Antibody Fv design against a bacterial DUF5615 domain-containing protein

Target sequence: MKVLLDESLPRRLKDALEGHDVSTVRDEDWDGKKNGELLELASGRFDVFVTPDQGFEHQQNLRRIDMGVIVLIAKTNRLVDYLPLVSRLLDALASRAAWPDHPRLRLTGRCT

Starting Fv: VH: QVQLKESGPGLVQPSQTLSLTCTVSGFSLTYYWINWVRQATGRGLEWMGGVFNGELTGYNSALKSRLTITRDTSKSQVFLKMHSLQSEDTATYYCARDDLDSEGSDLGLDAWGQGTTVTVSS VL: DIQMTQSPASLSASLGETVTIECRASEDIDNYLAWYQQKPGKSPQLLIYNADNLETGVPSRFSGSGSGTQYSLKINSLQSEDVASYFCQHVNLLSSTFGGGTKLELK

Co-folded model of the target and the binder:
Amino acid sequence: MKVLLDESLPRRLKDALEGHDVSTVRDEDWDGKKNGELLELASGRFDVFVTPDQGFEHQQNLRRIDMGVIVLIAKTNRLVDYLPLVSRLLDALASRAAWPDHPRLRLTGRCT
Amino acid sequence: QVQLKESGPGLVQPSQTLSLTCTVSGFSLTYYWINWVRQATGRGLEWMGGVFNGELTGYNSALKSRLTITRDTSKSQVFLKMHSLQSEDTATYYCARDDLDSEGSDLGLDAWGQGTTVTVSS
Amino acid sequence: DIQMTQSPASLSASLGETVTIECRASEDIDNYLAWYQQKPGKSPQLLIYNADNLETGVPSRFSGSGSGTQYSLKINSLQSEDVASYFCQHVNLLSSTFGGGTKLELK
Repeated sequence: MKVLLDESLPRRLKDALEGHDVSTVRDEDWDGKKNGELLELASGRFDVFVTPDQGFEHQQNLRRIDMGVIVLIAKTNRLVDYLPLVSRLLDALASRAAWPDHPRLRLTGRCT
Repeated sequence: QVQLKESGPGLVQPSQTLSLTCTVSGFSLTYYWINWVRQATGRGLEWMGGVFNGELTGYNSALKSRLTITRDTSKSQVFLKMHSLQSEDTATYYCARDDLDSEGSDLGLDAWGQGTTVTVSS
Repeated sequence: DIQMTQSPASLSASLGETVTIECRASEDIDNYLAWYQQKPGKSPQLLIYNADNLETGVPSRFSGSGSGTQYSLKINSLQSEDVASYFCQHVNLLSSTFGGGTKLELK
């Protein structure tokens, strides 16, 4: 899958996501974009956006994009606290095709 | 002060299993990726693998079929087991750490053990 | 797996000279690169992380540069304690690779 990581996630997290085409918001030169702007830029280019920002759970314009959103919540924003969630994140990515029939994504859930 | 110390047998026979222990002090394994690196005499460094926890471990593809790296955080120890030893496995074996608690993107093995020499004799 | 090609394999230089060691990756590694110094009979020591950042305690005569697939380690004003082997590494949690090394000797 083509996966976009929010710039607030540790960049080394992408090392643990084998089998996917992973970019960061900074890799795309999109750092500093607001949530709605970022989703519009990424839609059609990426399959899933991974973010620690729980505000995406309430983002009403998600219904207008063709891209999944996973909210990844660790104890801290440090790599060491995200690595235990990698297996859940990979499972969520593998199940992406089984998400509801509605073309808009809903959040796969919280990885805590 | 930060220390890593490798221990194990200095001499093993071909086809046997190598078992090495890396004992750490001055830091918690909770926050570090521990790596094993080996070096044959007069040769370069070869990354063997690294461990964080039981679900997240990386291995050199050339060694993966016979190599297992595990850790016991409560004992401050990391273990290497390698099956089917041959003379080409004669080397100095190092453990080294990579900081996972960095807020930046600090990359690299910032502390190394002294190494332990393993000779595989026929 | 990413391959790391390091050159030269060996290098002789005089005190006070500037030397450069090259490291080439088989694909773009986005500055996931470290440099190590290994003095004879000793363990390796980290010199440079993130391609161009000096590790604490490393003399400023050492510098790293490069991007993408091409990286360099430079030693200005070579000193006798710089006699060592030098290694680059593509740093990756699950799949890491060292370069073949460069043995630096004094003339």

The site is mostly helical. Its polar side includes Arg11, Arg12, Lys14, Asp15 and Asp27, and its other side runs from Arg78 into a hydrophobic patch of Leu79, Val80, Leu83 and Pro84. At the start, VL meets the polar side, while VH covers the patch and reaches Arg12 and Arg78. Binder residues are marked VH or VL and numbered sequentially along each chain; unmarked residues are the target's.

All structures and outcomes here are computed, with binding changes read from how a predictive model rates each variant's interface. Each step makes its swaps on the incumbent, the best design so far.

Step 1 swaps VH Phe52 to Trp and VL Tyr32 to Asp. As a result, predicted affinity rises. The larger ring at VH 52, in CDR-H2, covers the same Val80, Leu83 and Pro84. In CDR-L1, the tyrosine lay against Arg11 and hydrogen bonded to its backbone, whereas the aspartate forms a salt bridge with it, at the price of sitting near Asp15. VL Asn92 gains a hydrogen bond to Asp15, while CDR-H3 gives up some contact with Leu83, Arg78 and Arg12. Either swap could account for the gain, and both are carried forward.

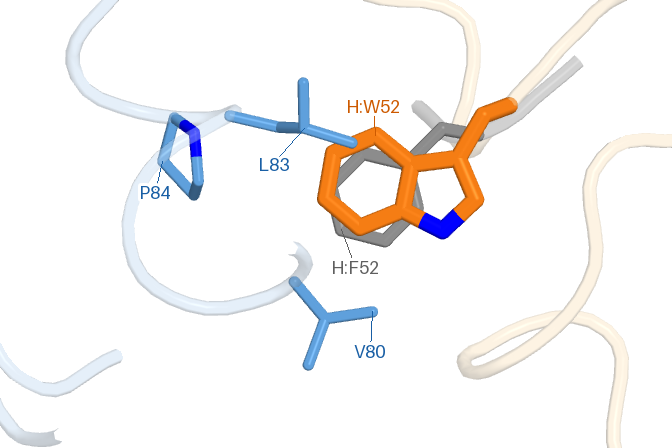
VH Phe52 to Trp beside Val80, Leu83 and Pro84, with the old side chain gray, the new one orange and the target's residues blue. Dashes in these pictures mark polar contacts in a single prediction; some don't hold up in repeat predictions, and the text doesn't count them.

Step 2 swaps VH Glu55 to Val, VH Leu56 to Ser, VH Asp101 to Glu and VL Val91 to Phe. This is likely a far poorer binder than the incumbent, and the model cannot place it with confidence. VH Leu56 had rested on Leu83, and VH Asp101 had paired with Arg78; the other two only grazed the target. Serine offers less hydrophobic surface and phenylalanine needs more room, but without a reliable structure the cause stays open.

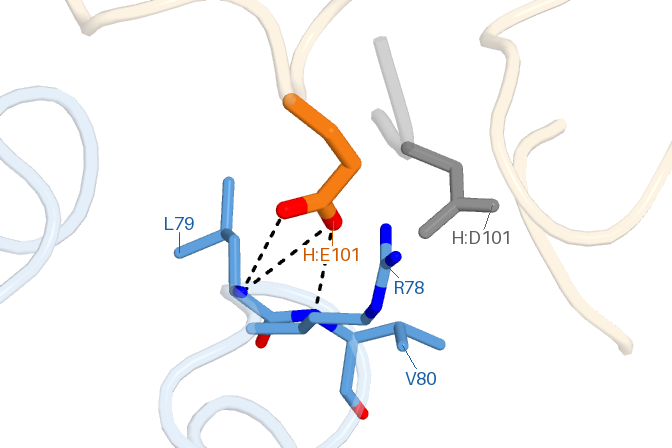
VH Asp101 to Glu, with Arg78, Leu79 and Val80.

Step 3 swaps VH Leu100 to Asp and VL Leu93 to Ile. The resulting sequence is predicted to bind much more loosely, again with no dependable docking. VH Leu100, in CDR-H3, had sat on Val80, where a carboxylate would be costly to bury. VL Leu93, in CDR-L3, had lain against Arg12 and Asp15, with a backbone hydrogen bond to the latter that branching close to the main chain might disturb.

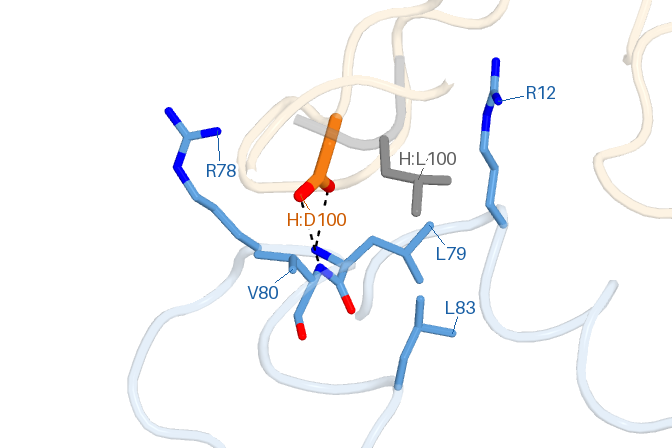
VH Leu100 to Asp, with Arg12, Arg78, Leu79, Val80 and Leu83.

Step 4 swaps VH Thr30 to Phe and VH Leu100 to Tyr. The computed verdict is greatly reduced binding, and the complex is too uncertain to read. Both swaps put aromatic rings near Val80, which the threonine only brushed and the leucine covered. Together with step 3, this suggests that VH 100 suits a medium aliphatic side chain, though neither step tests it alone.

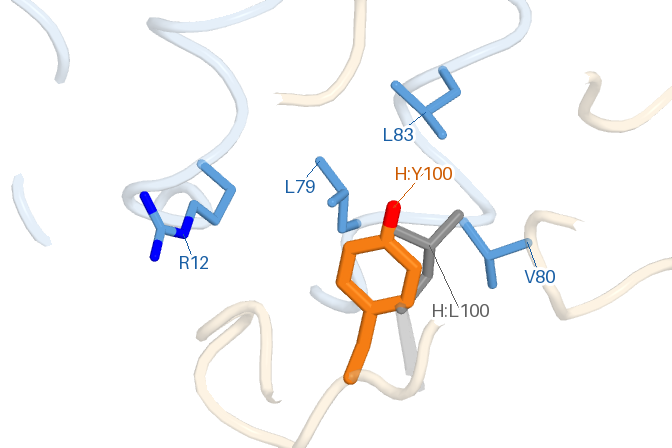
VH Leu100 to Tyr, with Arg12, Leu79, Val80 and Leu83.

Step 5 swaps VH Asp101 to Trp and VL Val91 to Glu. With these, the binder is expected to hold the target far less firmly, and no trustworthy arrangement emerges. Tryptophan cannot keep the salt bridge to Arg78, and glutamate puts a charge where valine sat at the edge of Arg12 and Asp15. Added bulk or repulsion from Asp15 could be responsible.

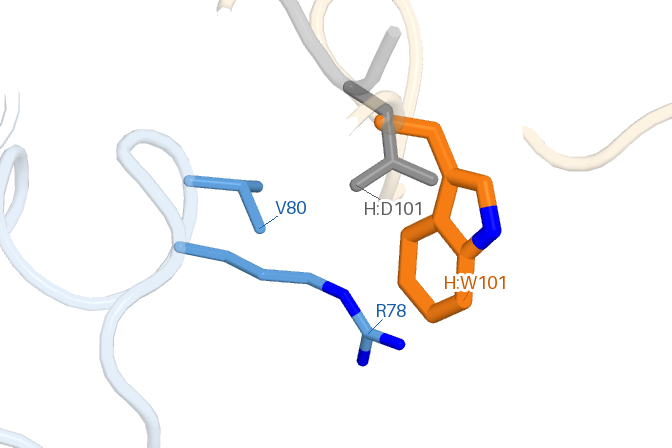
VH Asp101 to Trp, with Arg78 and Val80.

Step 6 swaps VH Asp106 to Arg and VL Leu93 to Tyr. Predicted affinity falls sharply as a result, and the binder's position is left unresolved. The aspartate had made only glancing contact with Arg12, while the leucine had fitted closely against Arg12 and Asp15. A ring may fit poorly there, but the charge reversal clouds that reading.

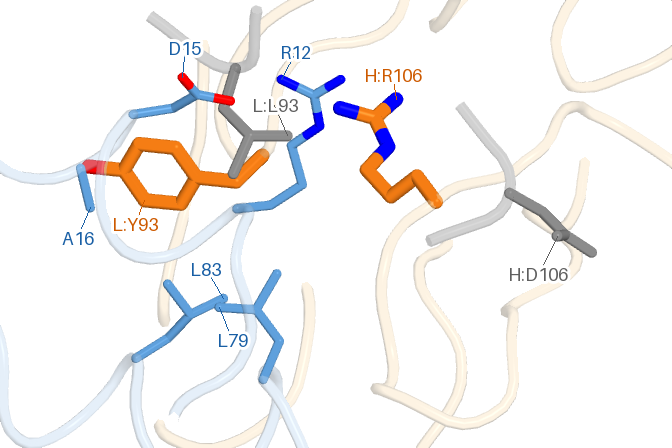
VL Leu93 to Tyr and VH Asp106 to Arg, with Arg12, Asp15, Ala16, Leu79 and Leu83.

Step 7 swaps VH Tyr31 to Val and VL Asp30 to Gln, likely making a much weaker binder than the incumbent. In CDR-H1, valine hardly reaches Val80, which the tyrosine covered. The VL aspartate had formed salt bridges with Arg11 and Lys14 despite lying near Asp27, and glutamine keeps just a hydrogen bond to Lys14. Both sides of the site lose contact, which plausibly explains the drop.

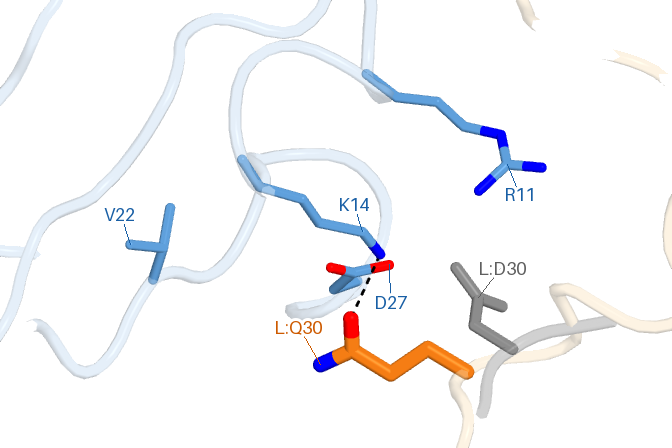
VL Asp30 to Gln, with Arg11, Lys14, Val22 and Asp27.

Step 8 swaps VH Tyr31 to Ile, VH Asp101 to Asn, VH Gly104 to Leu and VL Asp30 to Tyr. This sequence binds more loosely in the prediction. Isoleucine, like valine, only skims Val80. VH Asn101 trades the Arg78 salt bridge for packing and a backbone hydrogen bond, and VH 104 makes no lasting contact before or after. VL Tyr30 lies against Asp27 and bonds to Arg11 through its backbone, but has no charge to pair. VH Leu100 gains contact with Leu83 and the Val80 backbone, apparently too little to compensate.

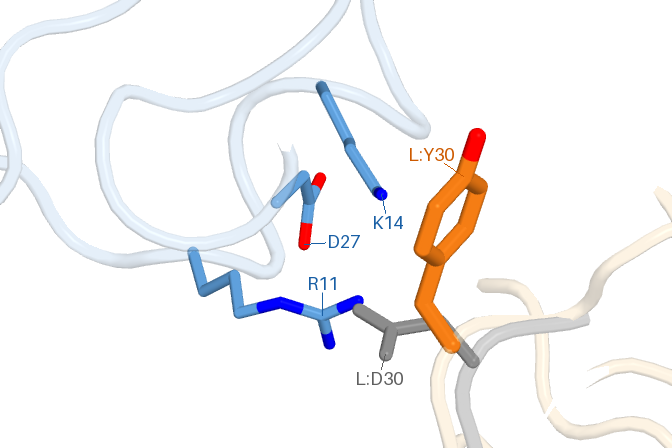
VL Asp30 to Tyr, with Arg11, Lys14 and Asp27.

Step 9 swaps VH Asp101 to Asn and VL Asp30 to Arg. The modelled verdict is improved binding, and both swaps are kept. VL Arg30 gives up the salt bridges to Arg11 and Lys14 and now shares their charge, but it pairs with Asp27, the former source of repulsion. It also hydrogen bonds to Ser23 and the Val22 backbone, and to Arg11 through its own backbone. VH Asn101 has little contact with Arg78, whose salt bridge passes to VH Glu103, and VH Leu100 again gains Leu83 and the Val80 backbone. Since VH Asn101 also appeared in step 8, it does not guarantee a gain; the arginine's reach is a plausible contributor.

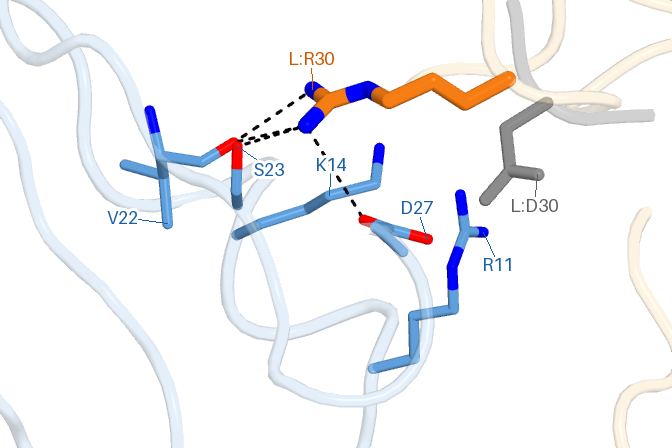
VL Asp30 to Arg, with Arg11, Lys14, Val22, Ser23 and Asp27.

Step 10 swaps VH Asn101 to Pro and VL Arg30 to Asn. With this pair, the binder is predicted to grip far less firmly, and it shifts on the target. VL Asn30 keeps only the backbone bond to Arg11. Proline loses touch with the target and may distort CDR-H3, since neighboring VH Leu100 comes off Val80. VH Asp98 also loses its salt bridge to Arg12, which pairs with VL Asp32 instead.

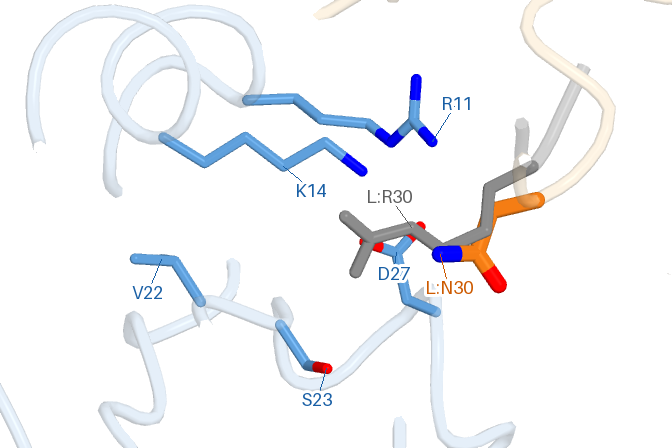
VL Arg30 to Asn, with Arg11, Lys14, Val22, Ser23 and Asp27.

Step 11 swaps VH Trp33 to Leu, VH Ser102 to Thr, VH Asp106 to Arg and VH Leu107 to Asp. The result is a gain in predicted affinity, and all four join the incumbent. VH 33 has no regular contact in either form. VH Thr102 makes a new main-chain hydrogen bond with the Leu79 backbone, VH Arg106 bonds through its backbone to Arg12, and VH Asp107 lies against Arg12 as the leucine did. VH Glu103 picks up Asn77 and VH Ser105 picks up Arg11, while VL Arg30 loses Ser23. The backbone bonds suggest a better-seated CDR-H3, though no single swap can be credited. VH Arg106 is tolerated here, which casts more suspicion on VL Tyr93 in step 6.

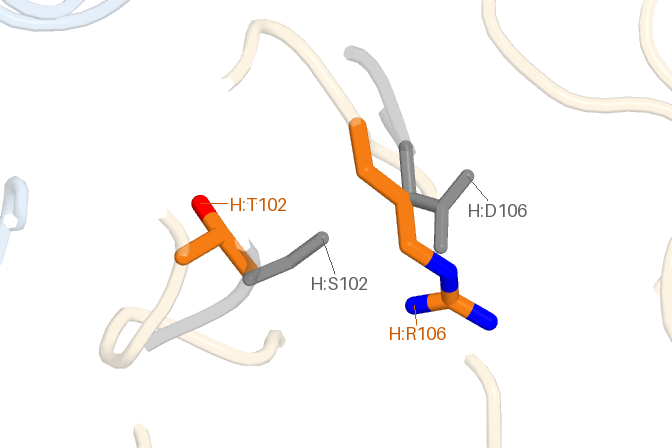
VH Ser102 to Thr and VH Asp106 to Arg, with no target residue near enough to be drawn.

Step 12 swaps VH Thr30 to Ala and VH Tyr31 to Met. The variant is likely on par with the incumbent, which stays. Alanine brushes Val80 as threonine did, and methionine takes over the tyrosine's packing there. Compared with valine and isoleucine, this suggests that reaching Val80 matters more at VH 31 than having a ring.

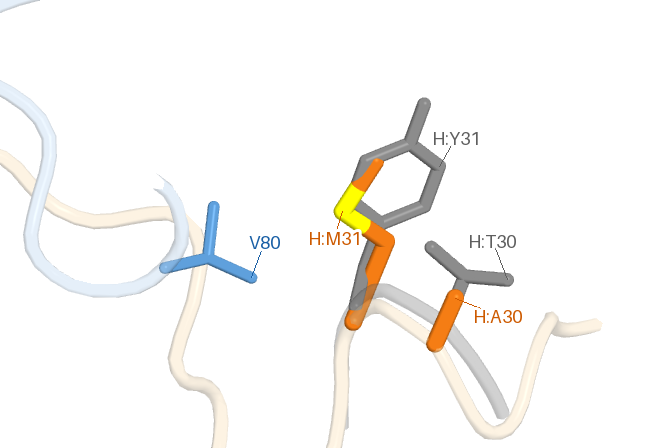
VH Tyr31 to Met and VH Thr30 to Ala, with Val80.

Step 13 swaps VH Tyr31 to Phe and VH Leu100 to His. The new sequence is modelled as binding less tightly. Phenylalanine sits on Arg78 instead of Val80, and the more polar histidine leaves Val80 and Leu83 for Leu79, losing the backbone bond. VH Trp52 loses Pro84, VH Thr102 loses its bond to Leu79, and Arg12 exchanges VH Asp98 for VH Asp107 and VL Asp32. The new salt bridges seem not to repay the poorer cover of the hydrophobic patch.

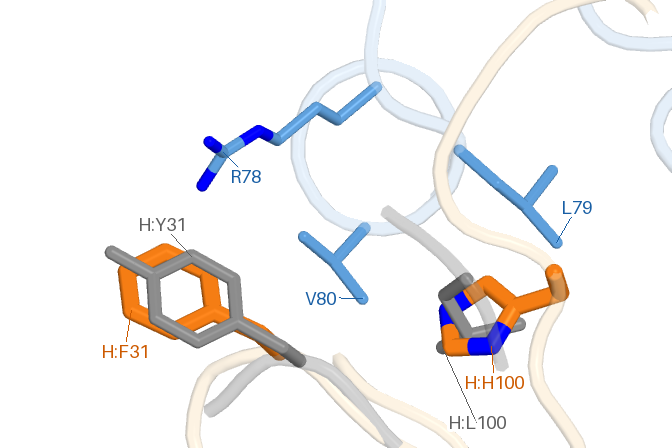
VH Leu100 to His and VH Tyr31 to Phe, with Arg78, Leu79 and Val80, the old binder laid onto the new pose.

Step 14 swaps VH Leu56 to Pro, VH Asp98 to Ser, VH Asn101 to His and VH Asp107 to Phe. The predicted verdict is severely reduced binding. Proline no longer meets Leu83, and serine drops the salt bridge to Arg12. Histidine moves from Val80 to hydrogen bond with Arg78, and phenylalanine touches Leu79 as well as Arg12. VL gains contact with Arg12, but the backbone bonds of VH Thr102 and VH Arg106 disappear, as does the VH Glu103 salt bridge, suggesting that CDR-H3 is unseated.

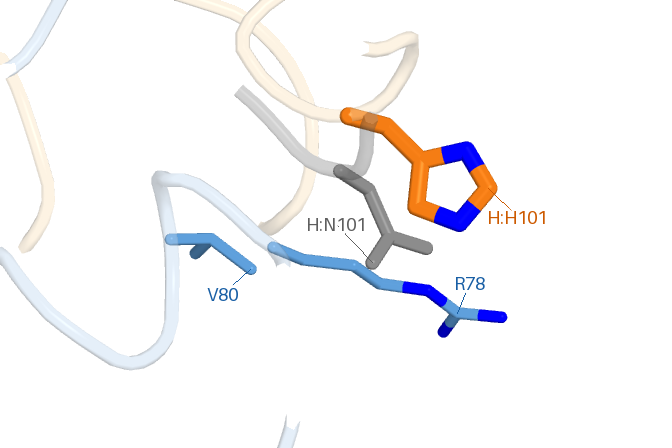
VH Asn101 to His, with Arg78 and Val80.

The best design is the one from step 11, predicted to bind far better than the start and with a confidently modelled interface. It carries VH Leu33, Trp52, Asn101, Thr102, Arg106 and Asp107, together with VL Arg30 and Asp32.

Final Fv: VH: QVQLKESGPGLVQPSQTLSLTCTVSGFSLTYYLINWVRQATGRGLEWMGGVWNGELTGYNSALKSRLTITRDTSKSQVFLKMHSLQSEDTATYYCARDDLNTEGSRDGLDAWGQGTTVTVSS VL: DIQMTQSPASLSASLGETVTIECRASEDIRNDLAWYQQKPGKSPQLLIYNADNLETGVPSRFSGSGSGTQYSLKINSLQSEDVASYFCQHVNLLSSTFGGGTKLELK

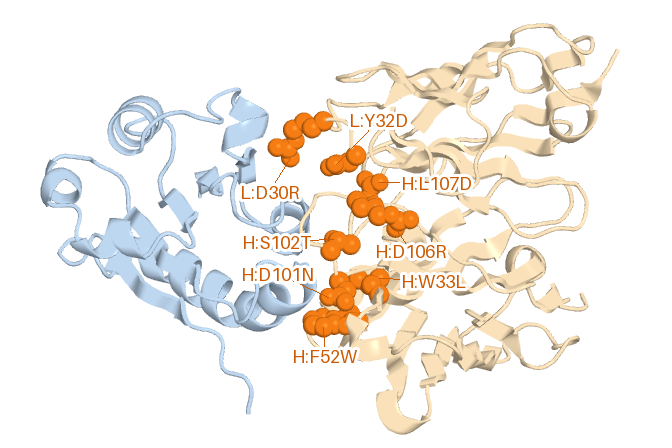
The whole final complex, with the target pale blue, the binder pale orange and the side chains that differ from the start as orange spheres.

For this target, the predictions favor hydrophobic cover over Val80, Leu83 and Pro84: tryptophan at VH 52, leucine at VH 56 and VH 100, and tyrosine or methionine at VH 31. They favor a CDR-H3 whose backbone bonds to Val80, Leu79 and Arg12, with acidic side chains at VH 98 for Arg12 and VH 103 for Arg78. On the polar side, they favor aspartate at VL 32 for Arg11 and Lys14, an arginine at VL 30 that reaches Asp27, and VL Asn92 and Leu93 against Asp15.

Swaps to avoid, with the caveat that none was tested alone, are charged or ring-bearing residues at VH 100, beta-branched ones at VH 31, neutral ones at VL 30, proline or rings at VH 101, and replacements of VH Leu56, VL Val91 or VL Leu93.